# Shaping a nanobody against a DUF6894 protein

A loop arginine, with its long reach and positive charge, is the most distinctive residue of the site considered here. It belongs to the target, a DUF6894 domain-containing protein from Methylobacterium, of which the sequence below may be a single domain. The binder is a nanobody (VHH) of 124 residues.

Target sequence: MPRYFFDVMDSTRSVPDEAGLECRDLGEAHLRACALIADAMTGPETLALDWRLWRVEVRDEARSLLFSVPFPPRLD

Starting nanobody: QVQLQESGGGLVQPGGSLRLSCAASGFTFDDYYMSWVRQAPGEGREWVSDILGIGSLTFYADSVKGRFTIARDNVKNTLYLLMDSLKSDDTAVYYCARSKGFALLRSVDGISHWGQGTQVTVSS

Predicted complex (target, then binder):
């Protein structure tokens, strides 16, 4: 199966995903990115964060950007 | 060479507090997610907490949530674990760890580099 990398980009920097995940296709990679974001946004520690510029950048093994998934807006 | 050196462990009574520190060198500290993992006697390693490079996003195992606080100082290249309301079940060797990235957070499988560990003993 292809391996996809899920870099996290905030307002100023990208933190690379060194491990990646094997996914069947781009559709599964998109679902995995959404699930990772949902997991990151659970719990009270996320209440003070400004997610407006945060996103997951999904890349292939050549590190070419395939697509991005933005973090959802905060609830105020 | 990536180096992680923990300190601050010790013997403490139940309900007590400790602050663990981890000095990091050999890499650009603020580019990496960092973690704490612990191993109790006779048990496997248990993920405790993660913190992102800028320190604004943190995760905790349910067993420590509300009692432990992970923090980092990117100027001093130091990771911290502030432990309050300690219980005997918290007795373990605590490891500072560098994470492989976002996809493997909340897991010991996501750890690329480990420190030597510091012993925390909670005993009445």
């Amino acid at each position: 199966m292809p391996r996809y990398f899920f870099d996290v980009m905030d307002s100023t920097r990208s933190v690379p995903d060194e491990a990646g995940l094997e996914c069947r296709d781009l559709g599964e990679a998109h679902l995995r990115a959404c699930a990772l974001i949902a997991d990151a946004m659970t719990g009270p520690e996320t209440l003070a964060l400004d997610w407006r510029l945060w996103r997951v950048e999904v890349r292939d093994e050549a590190r070419s950007l395939l697509f991005s998934v933005p973090f959802p807006p905060r609830l105020d | 060479q990536v180096q992680l050196q923990e300190s601050g462990g010790g013997l403490v009574q139940p309900g007590g507090s400790l602050r663990l520190s981890c000095a990091a060198s050999g890499f650009t500290f603020d580019d990496y997610y960092m973690s704490w993992v612990r191993q109790a006697p006779g048990e496997g390693r248990e993920w405790v907490s993660d913190i992102l490079g800028i320190g604004s996003l943190t995760f905790y195992a349910d067993s420590v949530k509300g009692r432990f606080t992970i923090a980092r100082d990117n100027v001093k290249n130091t990771l911290y674990l502030l432990m309050d309301s300690l219980k005997s079940d918290d007795t373990a060797v605590y490891y500072c760890a560098r994470s492989k990235g976002f996809a493997l957070l909340r897991s010991v499988d996501g750890i690329s580099h480990w420190g030597q560990g510091t012993q925390v003993t909670v005993s009445s």

The arginine is R13. The site also takes in the target's strand residues F6, V8 and V56, helical residues R32, L36, D39 and E45, and loop tryptophans W51 and W54. Numbering runs sequentially along each chain and follows no antibody scheme.

All structures and binding outcomes here are computed, not measured. Each round applies one or more changes to the baseline, the best design so far, and is judged against it.

## Round 1: L104Q

Following L104Q, the nanobody is predicted to bind about as tightly as the starting design. This change in CDR3 trades a hydrophobic side chain for a polar amide. Neither version can be placed reliably on the target, so there are no contacts to compare, and the baseline stays.

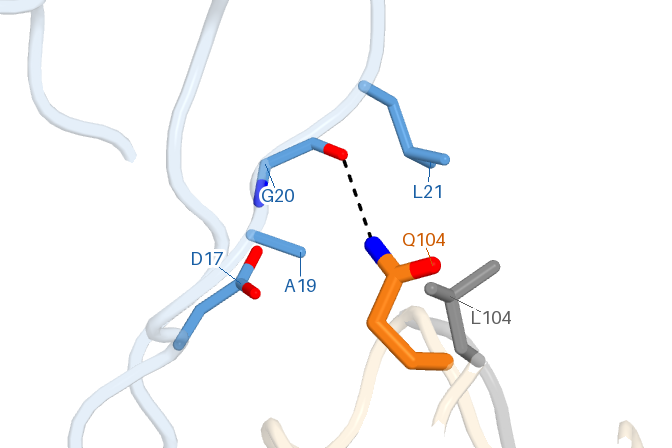
L104Q, with the old side chain in gray, the new one in orange and target residues D17, A19, G20 and L21 in blue. Only one of the repeated predictions is pictured each time, with dashes for its possible hydrogen bonds; a bond that most other predictions lack is treated as absent in the text.

## Round 2: D30Y

For the D30Y variant, predicted binding is worse. A small acidic residue in CDR1 gives way to a large, neutral aromatic one. The pose is uncertain both before and after, so contacts cannot explain the loss. D30 stays.

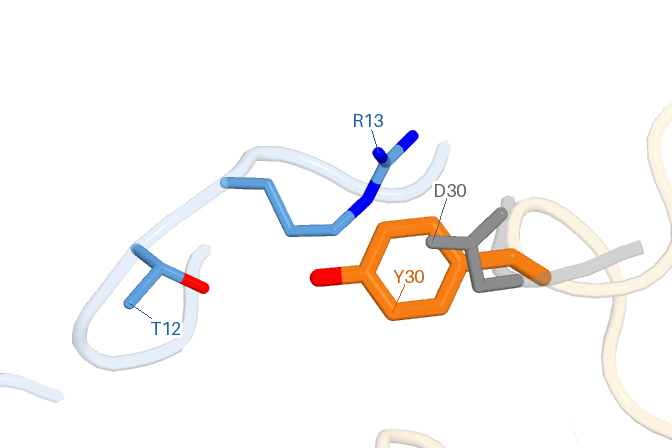
D30Y with target residues T12 and R13.

## Round 3: S56Y/L104F

With S56Y/L104F, computed binding deteriorates against the baseline. The pair adds aromatic rings to CDR2 and CDR3 without producing a dependable pose. We cannot assign the loss to either change, and both are dropped.

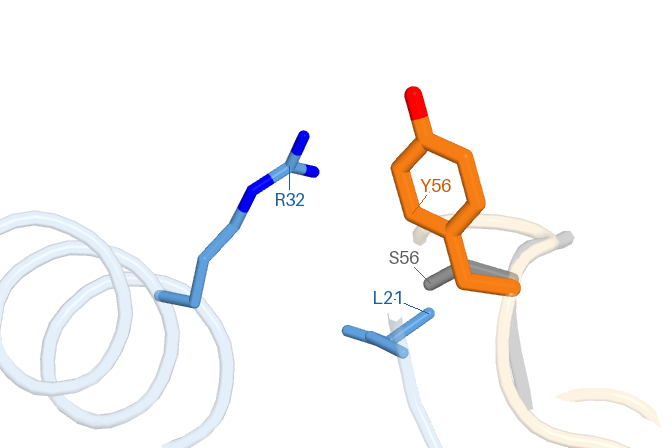
S56Y, with the old binder laid onto the new pose, and target residues L21 and R32.

## Round 4: K100H

The predicted effect of K100H is to weaken binding. A flexible, positively charged side chain in CDR3 becomes a shorter, mostly neutral ring. The binder's placement is still unresolved, so the cause is unknown. K100 is kept.

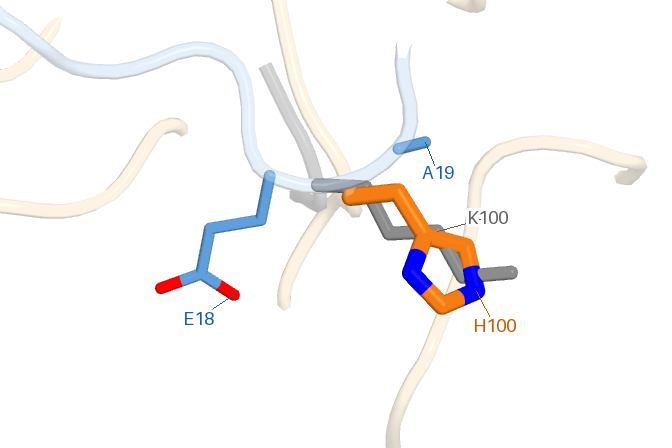
K100H with target residues E18 and A19.

## Round 5: F102Y

If F102Y is built into the nanobody, the target is expected to find it a looser partner. This CDR3 change adds only a hydroxyl. Such a group can be costly to bury, but without a trustworthy pose that is conjecture. The starting design remains the baseline.

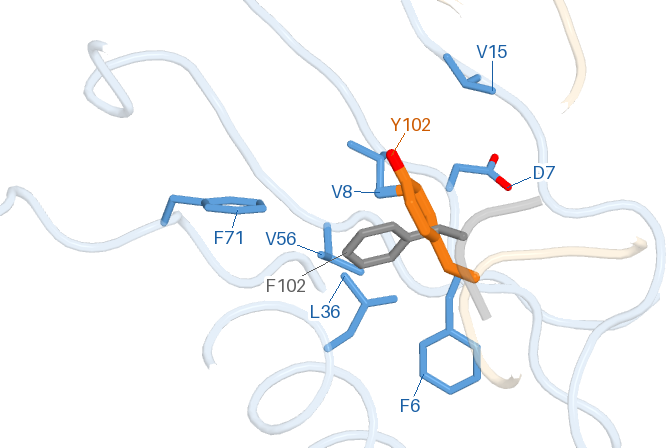
F102Y with target residues including F6, V8, L36, V56 and F71.

## Round 6: Y33H

Following Y33H, the nanobody is predicted to bind more tightly. It now takes up a defined position, with H33 of CDR1 resting against the target's V8 and V15.

Histidine keeps a flat ring but is smaller than tyrosine, so it plausibly fits against these valines where the larger ring does not. That is an inference, since there are no reliable Y33 contacts for comparison. The Y33H variant becomes the baseline.

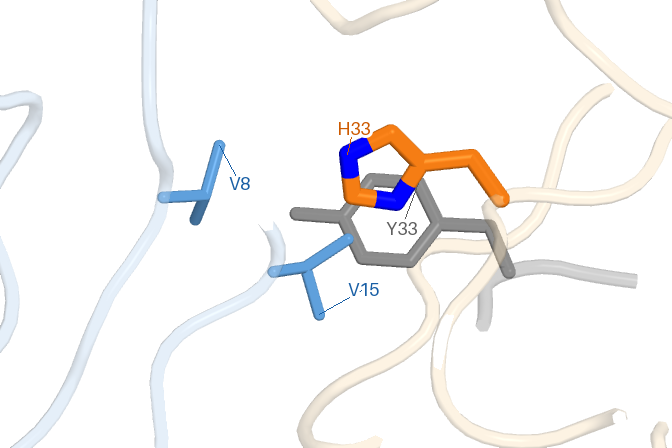
Y33H with target residues V8 and V15.

## Round 7: S56G

For the S56G variant, the modelled interface binds better. In CDR2, S56 only grazes the target's E45 and L49, and G56 keeps just a faint contact with E45.

These contacts do not explain the gain. Glycine can adopt backbone angles that are difficult for other residues, which may let the loop settle more comfortably. S56G joins Y33H in the baseline.

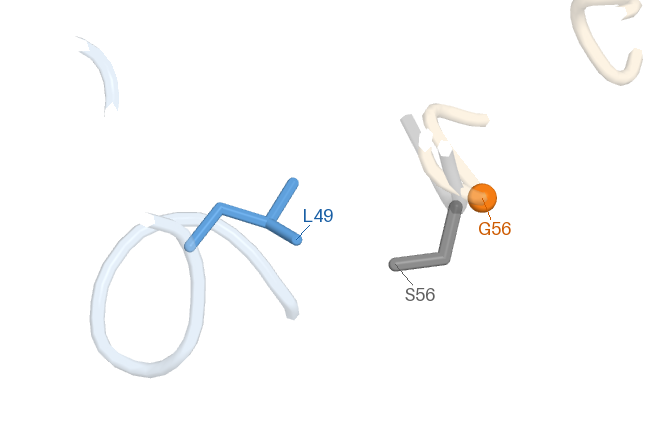
S56G with target residue L49.

## Round 8: A103T

With A103T, predicted binding falls below the baseline. A103 in CDR3 lies against the target's F6 and L21, and its backbone hydrogen-bonds to R32. Threonine keeps that packing and adds contact and a hydrogen bond with target D17, but loses the bond to R32.

Elsewhere, binder L104 gains contact with target A19, while binder T58 loses a hydrogen bond to target E45 and binder K100 loses its backbone pairing with A19. The branched side chain seems to shift the binder, buying a local bond at the expense of others. Alanine stays.

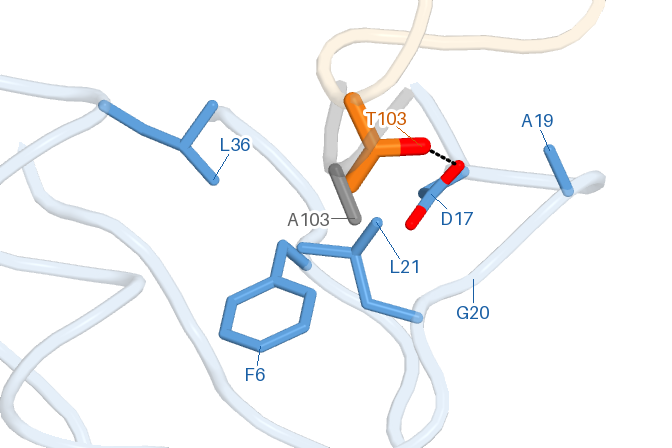
A103T with target residues including F6, D17, A19 and L21.

## Round 9: I54Y

What I54Y does to computed binding is weaken it greatly. I54 in CDR2 nestles among the target's V8, M9, R13, V15 and W54. Tyrosine retains only R13 and V15, and the binder's D30 and G53 lose their backbone hydrogen bonds to R13.

A long, flat ring probably cannot occupy the space that suits a compact aliphatic side chain, and so disturbs the grip on the arginine. The change is discarded.

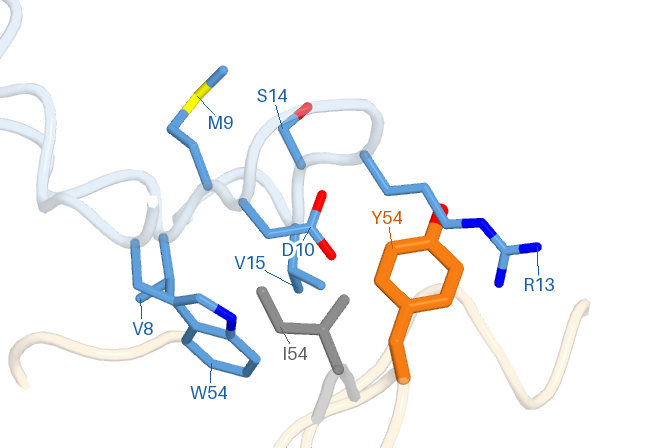
I54Y with target residues including V8, M9, R13, V15 and W54.

## Round 10: G101M

If G101M is introduced, the nanobody is predicted to be a far looser partner. G101 in CDR3 merely brushes the target's D17, yet with methionine the binder can no longer be placed reliably. A residue that makes little contact can still matter: here there may be no room for a long side chain, or the loop may need glycine's flexibility. G101 remains.

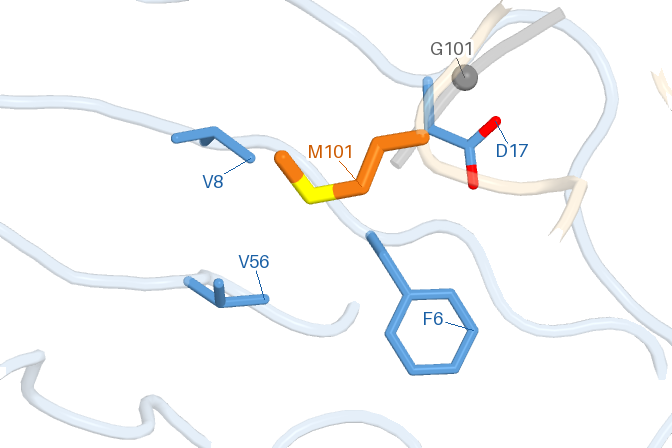
G101M laid onto the earlier design's pose, with target residues F6, V8, D17 and V56.

## Round 11: L52Y/G53R

Following L52Y/G53R, the nanobody is expected to bind much less tightly. In the baseline's CDR2, L52 lightly touches the target's V8 and W54, and the backbone of G53 hydrogen-bonds to R13. The variant has no well-defined pose.

An arginine beside target R13 could bring both crowding and charge repulsion, but the tyrosine adds bulk too, and the effects cannot be separated. Neither change is kept.

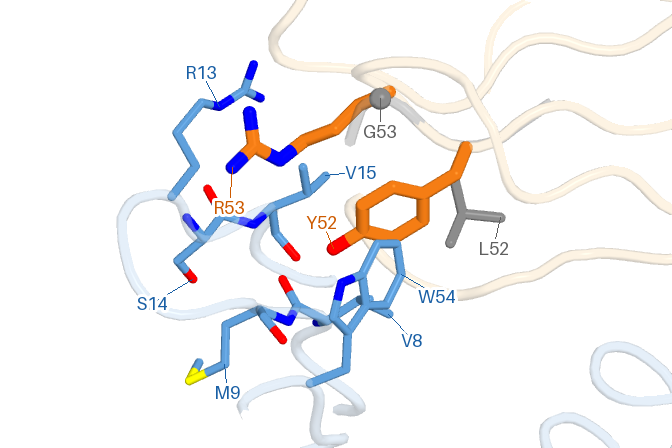
L52Y/G53R laid onto the earlier design's pose, with target residues including V8, R13, V15 and W54.

## Round 12: G55Y

For the G55Y variant, predicted binding is far worse. G55 in CDR2 makes glancing contact with the target's L49 and W54, and with tyrosine the pose becomes uncertain. The ring may crowd the target, or the loss of glycine may reshape the turn that presents binder I54. The baseline stands.

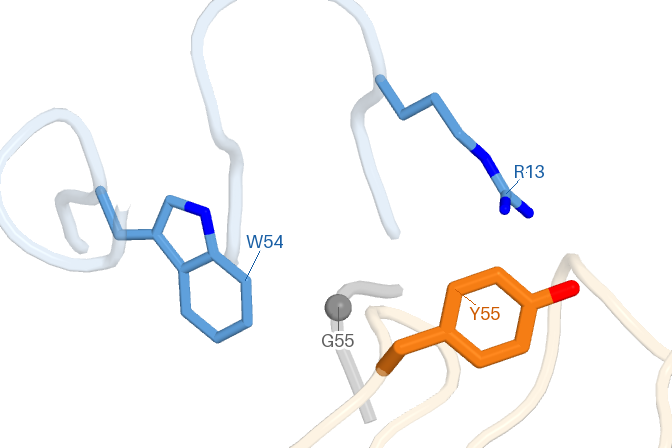
G55Y with target residues R13 and W54.

## Round 13: G55L/K100W

With G55L/K100W, modelled binding deteriorates sharply. In the baseline, G55 skims target L49 and W54, while K100 pairs backbone to backbone with target E18 and A19 and leans on A19. No dependable pose survives the changes.

The result agrees with round 12 in suggesting that position 55 tolerates little bulk, although the tryptophan in CDR3 could also be responsible. Both changes are dropped.

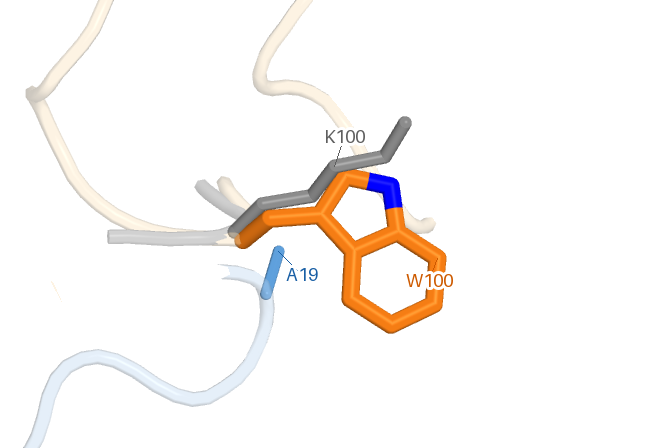
K100W, with the variant laid onto the earlier design's pose, and target residue A19.

## Round 14: D30Y/G101N

The predicted effect of D30Y/G101N is to weaken binding severely. Beforehand, the backbone of D30 hydrogen-bonds to target R13, and G101 sits just within reach of target D17. Afterwards, the binder's placement is unclear.

D30Y fares poorly alone on the starting design, and so does methionine at position 101 in round 10, so either change could contribute. Neither is carried forward.

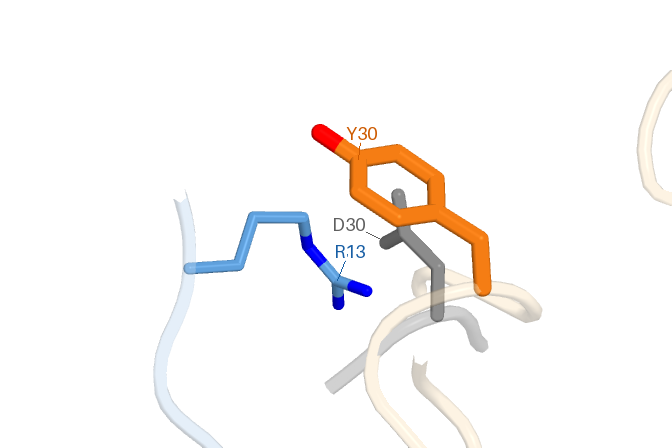
D30Y with target residue R13.

## Round 15: A103P

If A103P is built in, the target is expected to find the nanobody a much looser partner. Alanine's packing against target F6 and L21 and its backbone bond to R32 give way to an unresolved pose. Proline restricts the backbone and adds bulk close to it, which may distort this part of CDR3. As with threonine, the position appears to allow little adjustment, and A103 stays.

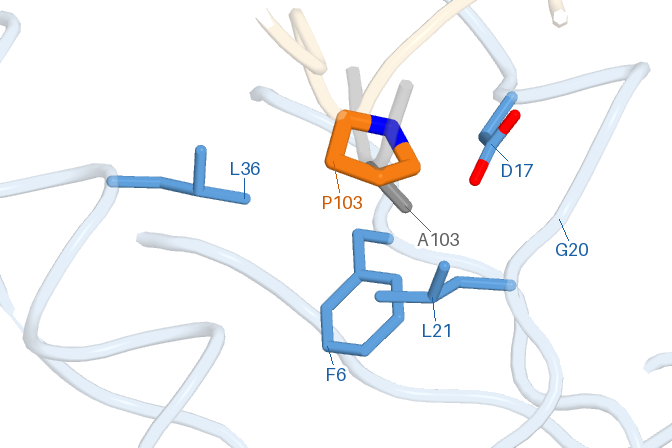
A103P with target residues F6, D17, G20, L21 and L36.

## Round 16: T58P/R106K

Following T58P/R106K, the nanobody is predicted to bind far more tightly. In CDR2, T58 hydrogen-bonds to target E45 through both backbone and side chain, whereas P58 simply packs against it. In CDR3, K106 preserves the salt bridge that R106 makes with target D39 and adds packing against L36 and D39. The backbone of binder L105 also gains a hydrogen bond to target R32.

Proline may steady CDR2, and the slimmer lysine may lie closer to the target's helical surface. Neither change is tested alone, so the credit belongs to the pair, and both enter the baseline.

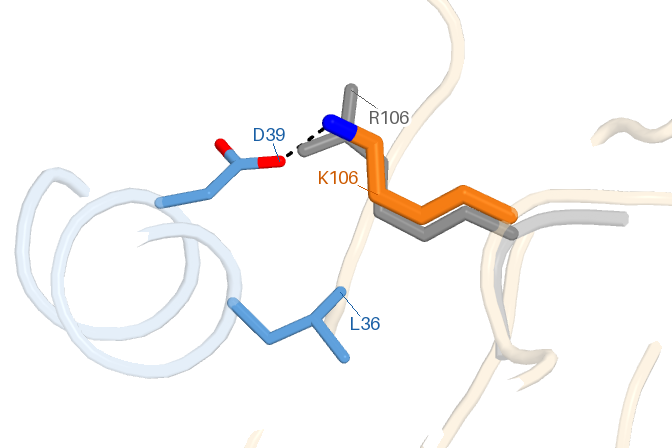
R106K with target residues L36 and D39.

## Round 17: A103K

For the A103K variant, the computed interface binds far worse. The baseline's alanine still contacts target F6 and L21 and bonds through its backbone to R32, but the lysine variant cannot be positioned with confidence. A long, charged side chain is probably a poor match for a snug hydrophobic spot near an arginine. Limited room would account for threonine, proline and lysine alike, and alanine is retained.

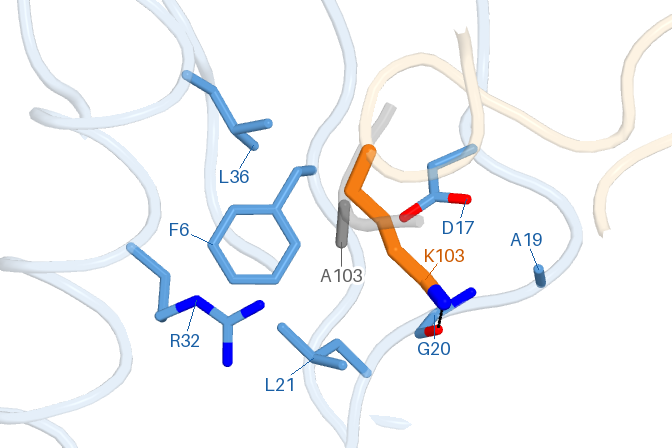
A103K with target residues including F6, D17, L21 and R32.

## Round 18: L57I

With L57I, predicted binding holds about steady against the baseline. L57 in CDR2 sits against the target's A40, L49, W51 and W54. Isoleucine exchanges L49 for T46 and keeps the rest, which suggests that this largely hydrophobic patch accepts either shape. With no clear gain, the baseline keeps leucine.

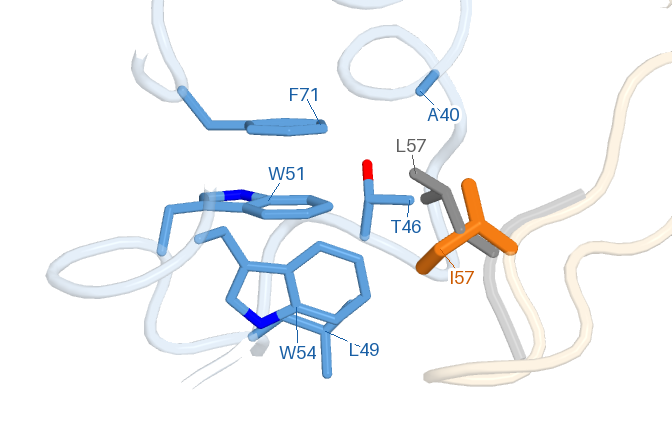
L57I with target residues including A40, T46, L49, W51 and W54.

## The final design

The best design is the one from round 16, carrying Y33H/S56G/T58P/R106K. It is predicted to bind far better than the starting nanobody, and its interface is modelled with confidence.

Final sequence: QVQLQESGGGLVQPGGSLRLSCAASGFTFDDYHMSWVRQAPGEGREWVSDILGIGGLPFYADSVKGRFTIARDNVKNTLYLLMDSLKSDDTAVYYCARSKGFALLKSVDGISHWGQGTQVTVSS

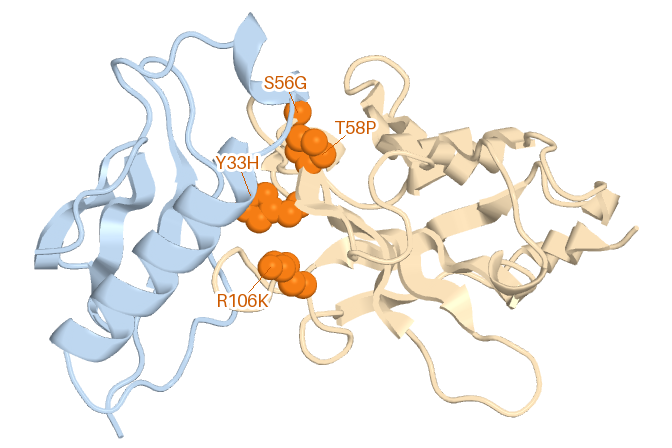
The final complex, with the target in pale blue, the binder in pale orange and the side chains that differ from the start as orange spheres.

## What this target wants from a binder

Around target R13, the predictions favor a binder with acidic side chains and accessible backbone. The binder's D30 and D31 form salt bridges with the arginine, and the backbones of D30 and G53 hydrogen-bond to it. Further polar contacts come from binder Y32, bonded to target E18, and binder K100, paired with the backbone of target A19.

On the hydrophobic surface, the predictions favor closely fitted side chains. Binder H33 and I54 cover target V8 and V15, binder F102 meets target F6, V8, L36 and V56, and the small A103 fits against target F6 and L21. Either leucine or isoleucine at binder position 57 serves against the target's W51 and W54.

Along the helical part of the site, the favored combination is proline at binder position 58, against target E45, and lysine at 106, paired with target D39. Binder F59 adds packing against target L36, D39 and A40, while the backbones of A103 and L105 hold target R32. The roles of D31, Y32, F59 and L105 rest on modelled contacts alone, since none is varied.

Finally, the predictions favor glycine at binder positions 55, 56 and 101 and, less certainly, at 53. They argue chiefly against added bulk: tyrosine at 30, 33, 54, 55 or 102, methionine at 101, and each larger residue tried at 103.